A minibinder against a Halorubraceae response regulator

The surface this binder covers, on a response regulator from Halorubraceae, is largely hydrophobic. It runs from the face of a helix across neighbouring strands, with charged side chains along its rim. The binder is a 63-residue minibinder that meets it mainly with its first helix and second strand.

Target sequence: MRDQNESIKILHVDDEPGFADMAATFIEREDVRFNLKTVTSPDEGLQHIKTEPVDCIVSEHDMPEQTGIEFLESVRDEYTSLPFILYTGKGSETIAS

Starting binder sequence: SIYIYDYEYGFYIIMDEGDSKLVKKIAKGVVRAEIQYIKEYGDDEDAEEEIEVLEEILELLEQ

Computed backbone of the complex, before any changes:
Amino acid sequence: MRDQNESIKILHVDDEPGFADMAATFIEREDVRFNLKTVTSPDEGLQHIKTEPVDCIVSEHDMPEQTGIEFLESVRDEYTSLPFILYTGKGSETIAS
Amino acid sequence: SIYIYDYEYGFYIIMDEGDSKLVKKIAKGVVRAEIQYIKEYGDDEDAEEEIEVLEEILELLEQ
Repeated sequence: MRDQNESIKILHVDDEPGFADMAATFIEREDVRFNLKTVTSPDEGLQHIKTEPVDCIVSEHDMPEQTGIEFLESVRDEYTSLPFILYTGKGSETIAS
Repeated sequence: SIYIYDYEYGFYIIMDEGDSKLVKKIAKGVVRAEIQYIKEYGDDEDAEEEIEVLEEILELLEQ
């Protein structure tokens, strides 16, 4: 069983299998400590956070039924400091800081 | 703080400064994957410009 102090648990949310596989590959290459779990919807992601430790979320924005911004809002309701990375590779949407 | 990039063909990255080194590593992975995806499946004239923008994001993430 892996020592949790030696691994960094990343929740990856993306409903598109082709890019999701490539993103998982490249993310894990950045650090040997990265342990990535990929789910295909925000609902699955929210359930995962409730049952497993997560150190960072990385999520696609363009998902059916619930966008990545809406997912971020749901996460921030209960996890105000959990790091969150949002990406989109298709068409731009302006998000003001 | 949250960092937002608004590029026509790039990524929006929202980061919590509380753990910026970790977040930057993960973001680099995503950006590298997008570059590779465009190289493998992007065959229009905008592909090179998209890659150039993504490489600029990688440089920002190195800081």

At the outset, the binder's Leu22 and Ile26 lie against the target's Ile8, Ile10, Phe34 and nearby residues. Further along the helix, the binder's Ala33, Gln36 and Tyr37 cover the target's Phe19, Met22 and Phe26, while on the strand the binder's Ile14 touches the target's Leu86.

All structures and effects on binding described here are computed by a model rather than measured. Each step edits the incumbent, the best design so far, and is compared with it.

The first step combines Y12S and L22D, and ranks better. The binder's Tyr12 rested on the target's Thr88, Ser92 and Thr94; Ser12 instead makes a backbone hydrogen bond with Thr88, as paired strands do. The binder's Asp22 gives up leucine's contact with the target's Phe34 but keeps Ile8 and forms a salt bridge with Arg33, despite the like charge of Asp31 nearby. Either the strand pairing or the charge pair could account for the gain. Both edits are carried forward.

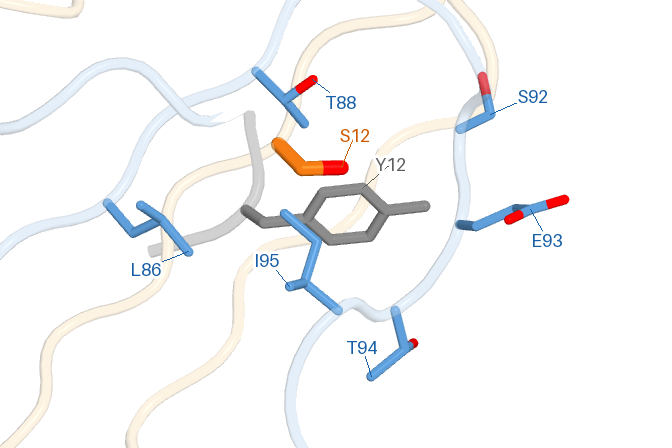
Y12S near the target's Leu86, Thr88, Ser92 and Thr94, with the old side chain gray, the new one orange and target residues blue. These views use one predicted model apiece and draw its polar contacts as dashes; some don't hold up in repeat predictions, and the text doesn't count them.

With E8R, R32Y and Y37R, the design ranks about the same, and the incumbent stays. Binder position 8 has no steady contact either way. The binder's Tyr32 replaces a salt bridge to the target's Glu30 with simple packing and still touches Phe26. The binder's Arg37 keeps the target's Phe19 but loses Met22. Neither lost interaction seems essential.

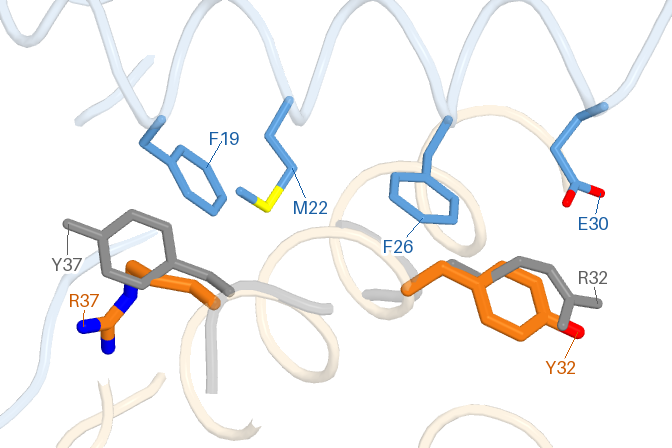
Y37R and R32Y beside the target's Phe19, Met22, Phe26 and Glu30.

E8Q, S12T and D16F together leave the rank essentially unchanged. The binder's Thr12 retains the backbone bond to the target's Thr88. The binder's Phe16 trades a salt bridge with the target's Arg76 for packing on Leu72 and Phe84, and its backbone remains bonded to Phe84. Strand pairing survives both substitutions, which may explain the tolerance.

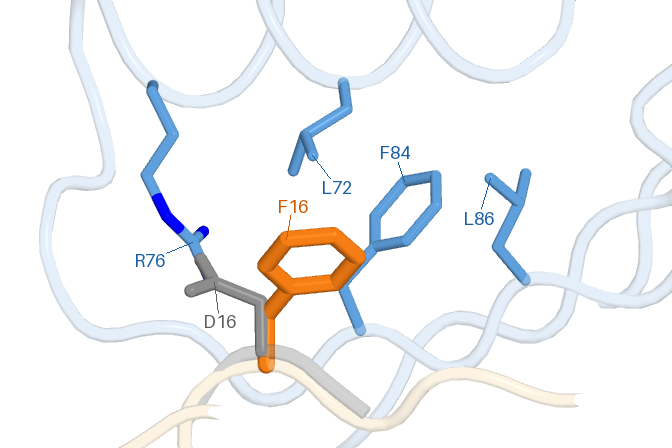
D16F with the target's Leu72, Arg76, Phe84 and Leu86.

The step carrying I4R, E17P and K25I also ranks level. Binder position 4 stays out of contact, and the binder's Pro17 lets go of the target's Ser81. The binder's Lys25 sat between the target's Asp31 and Arg33, attracted by one and repelled by the other. Ile25 removes both effects, which perhaps cancel, and packs on the target's Glu30 and Phe34.

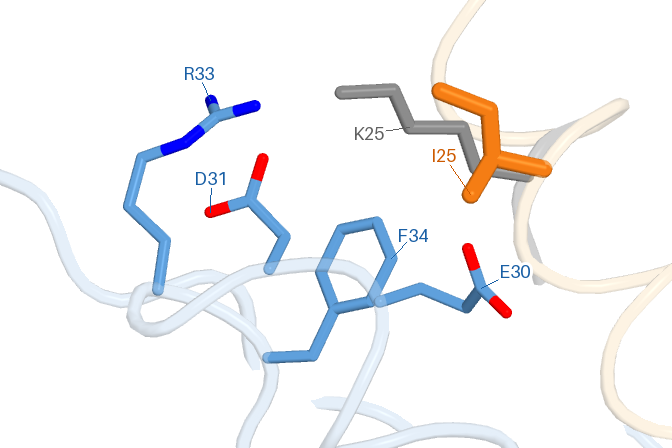
K25I among the target's Glu30, Asp31, Arg33 and Phe34.

I14L, D22E and A33I yield a design that ranks worse. The binder's Leu14 keeps its contacts with the target's Leu86, and the binder's Glu22 still pairs with the target's Arg33. At binder position 33, isoleucine gains the target's Ile27 but loses Phe19. The binder's Asp16 also loses its backbone bond to the target's Phe84. A branched side chain replacing alanine may push the partners apart, though the edits cannot be separated here.

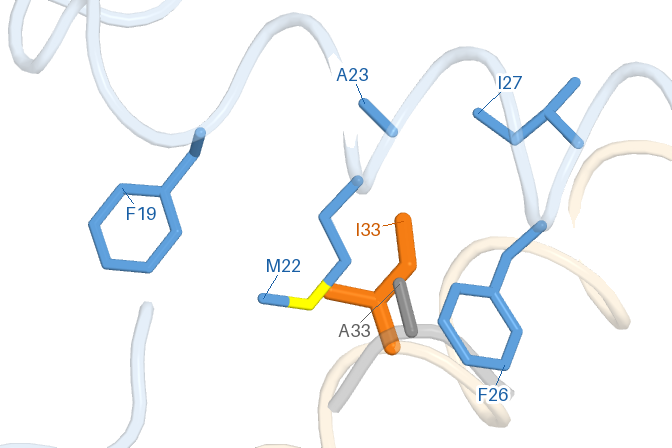
A33I facing the target's Phe19, Met22, Ala23, Phe26 and Ile27.

Combining I14M, K28H and R32M makes no real difference to the rank. The binder's Met14 meets the target's Leu86 as isoleucine did. The binder's Met32 keeps the target's Phe26 but cannot form a salt bridge with Glu30, which instead takes hydrogen bonds from the binder's His28 and the backbone of its Gly29. One polar arrangement may simply stand in for another.

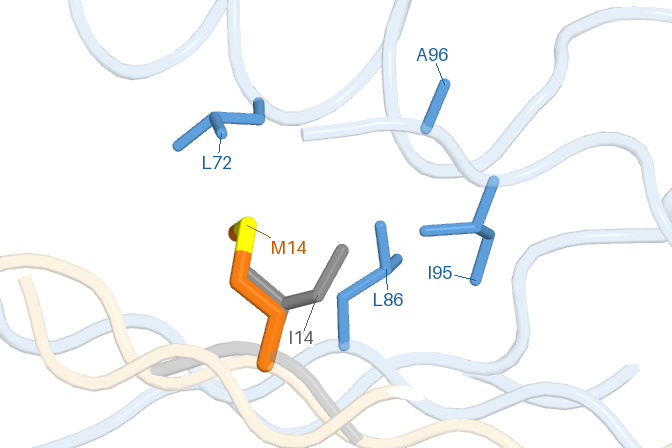
I14M near the target's Leu72, Leu86, Ile95 and Ala96.

After E8N and I26V, the design ranks alongside the incumbent. The binder's Asn8 has no steady partner. Its Val26, one carbon smaller than isoleucine, still touches the target's Ile10, Ile27, Phe34, Cys56 and Ile85, and adds Val58. This hydrophobic pocket appears to accept either branched side chain.

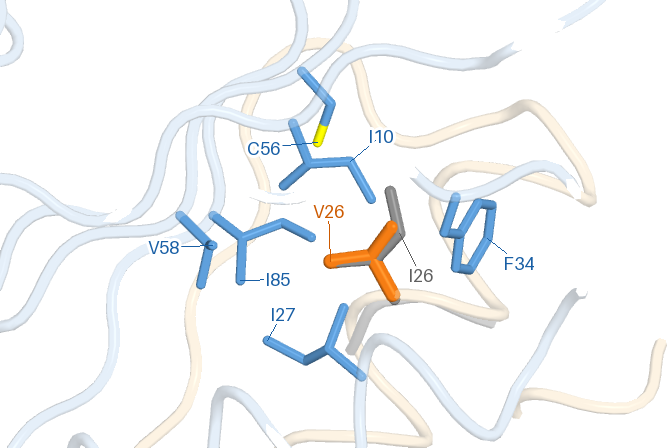
I26V amid the target's Ile10, Ile27, Phe34, Cys56, Val58 and Ile85.

The pair K25W and Q36R ranks worse. The binder's Trp25 offers the target's Asp31 a hydrogen bond in place of a salt bridge. The binder's Arg36 leaves the target's Met22 and pairs with Glu30. Meanwhile, the binder's Asp22 loses its salt bridge to the target's Arg33. Since isoleucine was tolerated at binder position 25, tryptophan's bulk or the change at 36 is a likelier cause than the missing lysine charge.

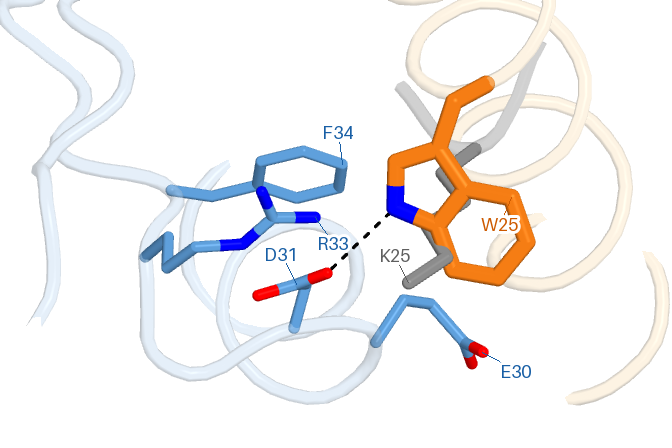
K25W beside the target's Glu30, Asp31, Arg33 and Phe34.

E8L with Y37E ranks no differently from the incumbent. The binder's Leu8 makes no steady contact, and its Glu37 touches the target's Phe19 but not Met22. Position 37 has now accepted both charges, suggesting that it is only loosely constrained.

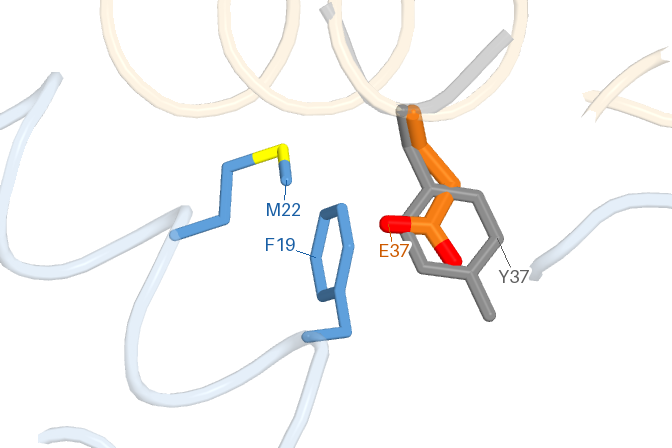
Y37E next to the target's Phe19 and Met22.

When M15D and K28N are introduced, the design ranks worse. The binder's Asn28 rests on the target's Glu30, which lysine only grazed. The binder's Met15 packed on the target's Ile85, whereas Asp15 has no steady contact. The backbone bonds from binder residues 12, 14 and 16 to the target's Thr88, Leu86 and Phe84 all vanish. The likely reason is that a carboxylate is costly to bury against isoleucine, so the strand pulls away.

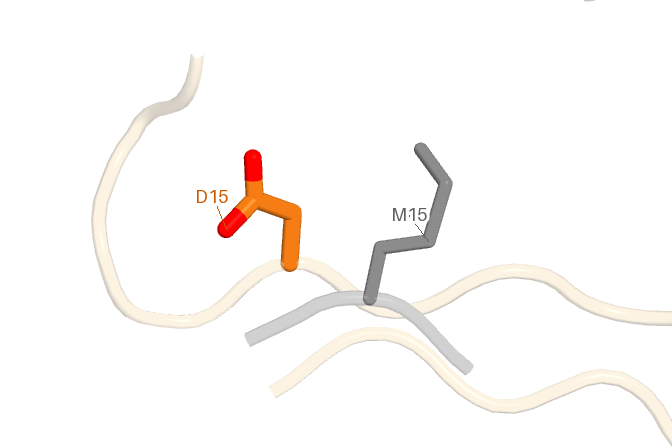
M15D, with the old binder laid onto the new pose and no target residue near enough to be drawn.

M15L, E17Q and E34Q give a design that ranks better. The partners are unchanged: the binder's Leu15, Gln17 and Gln34 touch the target's Ile85, Ser81 and Phe19, respectively. The contacts therefore do not explain the gain. Leucine may fit more snugly, or a neutral amide may suit the aromatic ring better than a carboxylate, but no edit is tested alone. All three enter the incumbent.

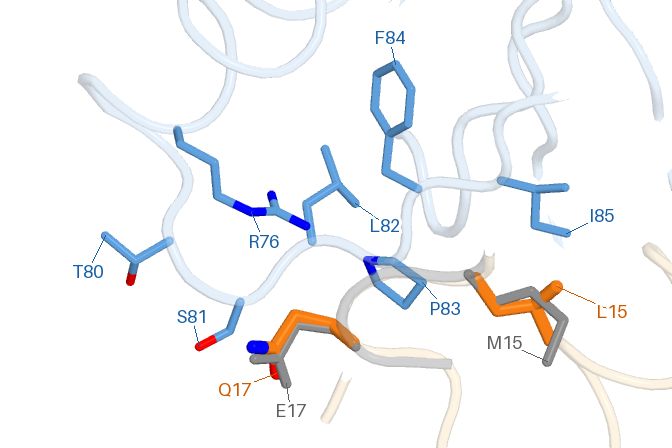
E17Q and M15L along the target's Arg76 and its stretch from Thr80 to Ile85.

Y9F and I13L leave the design ranked level with this new incumbent. The binder's Phe9 just brushes the target's Lys90. The binder's Leu13 exchanges isoleucine's packing on the target's Ile85 for glancing contact with Ile85, Leu86 and Tyr87, apparently an adequate substitute.

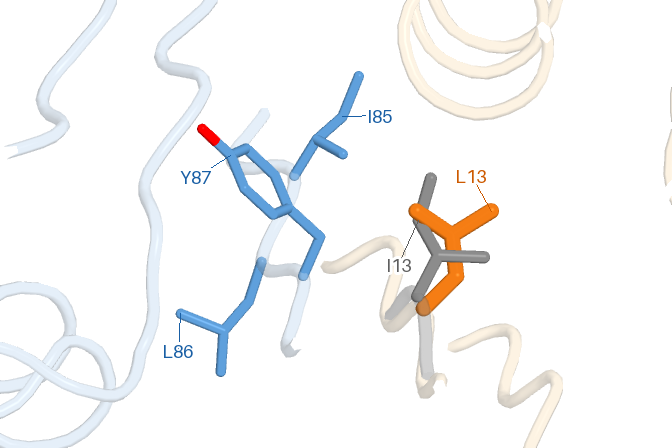
I13L by the target's Ile85, Leu86 and Tyr87.

The rank holds steady with E40Y and E50R. The binder's Tyr40 packs on the target's Met22, which glutamate scarcely reached, and Arg50 in the binder's second helix skims the target's Lys90. These peripheral contacts bring no predicted benefit.

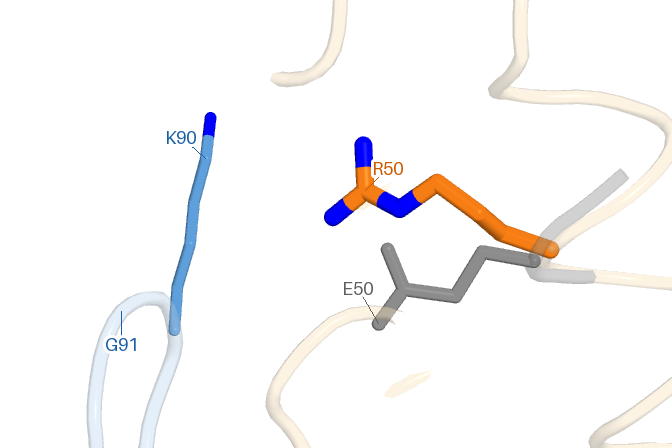
E50R near the target's Lys90 and Gly91.

A design with D16E, A33W and Q36T ranks far worse. The binder's Glu16 and Thr36 preserve their predecessors' contacts. Its Trp33 keeps alanine's partners and reaches the target's Tyr87 too, but other packing fails: the binder's Ile26, Gln34 and Tyr37 lose the target's Ile27, Phe19 and Met22, respectively. The large ring probably acts as a wedge between the helices.

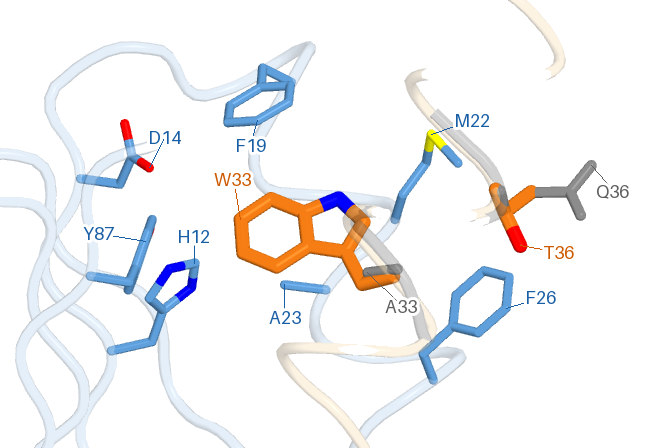
A33W and Q36T with the target's Phe19, Met22, Ala23, Phe26 and Tyr87.

Q17T, V23Y and A33M likewise rank far worse. The binder's Thr17 hydrogen-bonds to the backbone of the target's Ser81. The binder's Tyr23 keeps the target's Pro83 but swaps Ile85 for Cys56, and the binder's Met33 swaps the target's Phe19 for Tyr87. Backbone bonds to the target's Leu86 and Thr88 disappear. Added bulk at either helix position could displace the strand.

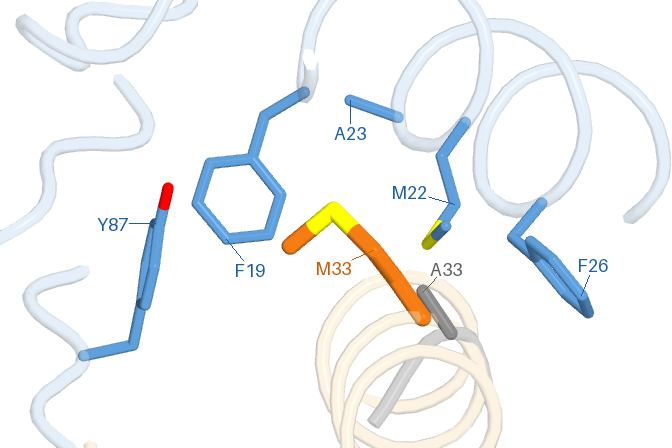
A33M against the target's Phe19, Met22, Ala23, Phe26 and Tyr87.

I14L and E50R produce no appreciable change in rank. The binder's Leu14 retains both packing and backbone bonding with the target's Leu86, while the binder's Arg50 only grazes the target's Gly91. This suggests that the earlier loss involving I14L came from its companions, D22E or A33I.

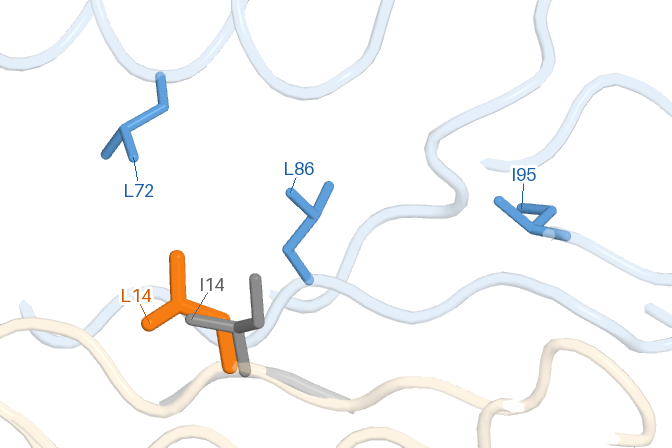
I14L beside the target's Leu72, Leu86 and Ile95.

With I13G, Q17R and R32Q, the design ranks worse. The binder's Gly13 has no side chain to pack on the target's Ile85, and glycine tends to destabilize strands. The binder's Arg17 hydrogen-bonds to the backbone of the target's Thr80 but brings positive charge near Arg76. Either edit could be responsible. The binder's Gln32 loses the salt bridge to the target's Glu30, a loss tolerated before.

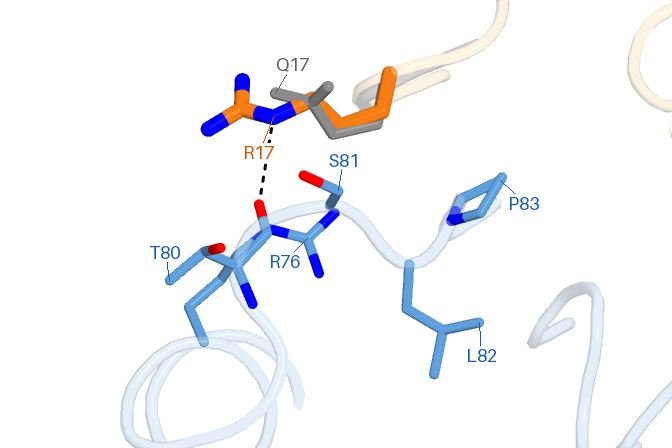
Q17R near the target's Arg76, Thr80, Ser81, Leu82 and Pro83.

G10N, R32W and Y37V rank on a par with the incumbent. The binder's Asn10 replaces glycine's backbone hydrogen bond to the target's Thr88 with faint contacts along that edge. The binder's Trp32 still packs on the target's Phe26, and the binder's Val37 on the target's Phe19. Position 32 evidently has room for a ring.

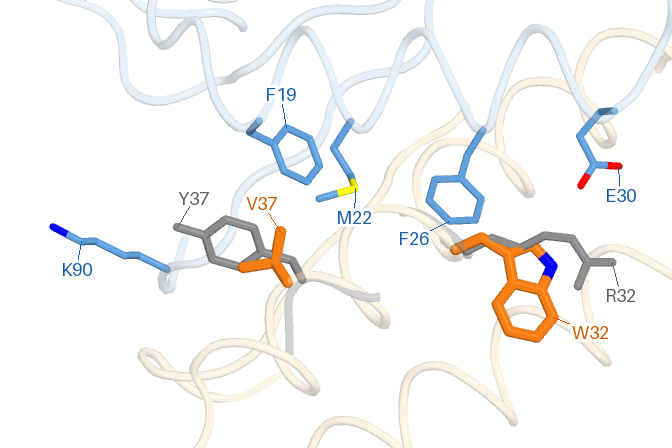
Y37V and R32W with the target's Phe19, Met22, Phe26, Glu30 and Lys90.

Together, F11L and Q34I rank worse. The binder's Phe11 lay against the target's Tyr87, but Leu11 touches Thr88 instead, and the binder's Ile13 loses the target's Ile85. The binder's Ile34 still meets the target's Phe19. Losing the aromatic pair may loosen the strand, although Q34I could contribute.

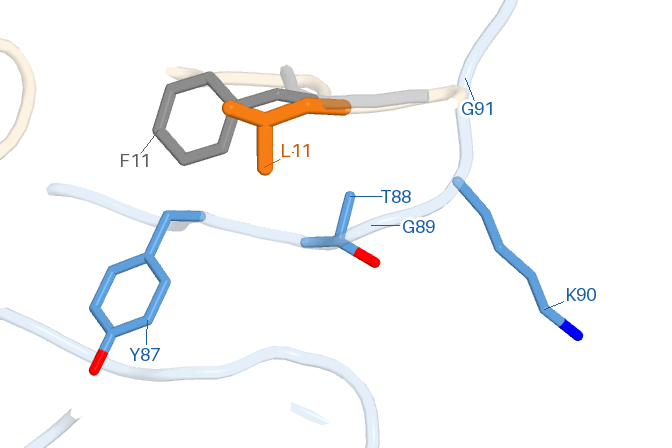
F11L beside the target's Tyr87, Thr88, Gly89, Lys90 and Gly91.

The best design overall carries Y12S, M15L, E17Q, L22D and E34Q. It ranks better than the start, and its interface is predicted with confidence.

Final binder sequence: SIYIYDYEYGFSIILDQGDSKDVKKIAKGVVRAQIQYIKEYGDDEDAEEEIEVLEEILELLEQ

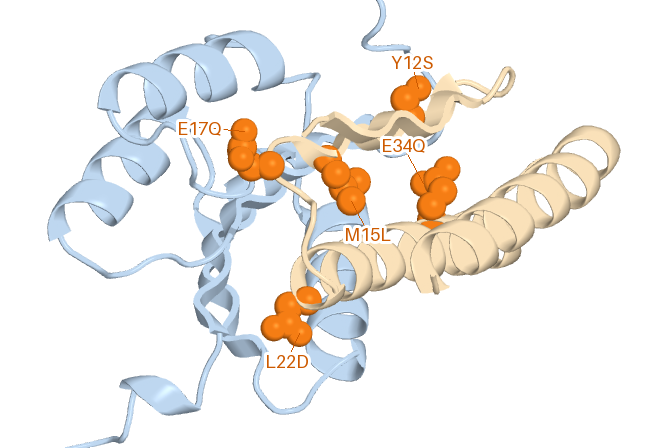
The final complex, with the target pale blue, the binder pale orange and side chains that differ from the start as orange spheres.

For this target, the predictions favor a binder strand whose residues 12, 14 and 16 pair by backbone with the target's Thr88, Leu86 and Phe84. On that strand they favor serine or threonine at 12, hydrophobic side chains at 13, 14 and 15, and phenylalanine at 11 against the target's Tyr87. Neutral glutamine at binder positions 17 and 34 accompanies the best rank.

On the binder's helix, the predictions favor aspartate at 22 beside the target's Arg33, valine at 23, and isoleucine or valine at 26 in the hydrophobic pocket. Above all they favor alanine at 33, close against the target's Phe19, Met22, Ala23 and Phe26: every design with a larger residue there ranks worse, though each carries other edits. Binder positions 8, 32 and 37 accept varied chemistry. The changes to avoid, as inferred from combined edits, are bulk at 23 or 33, negative charge at 15, glycine at 13, and anything that pulls the paired strands apart.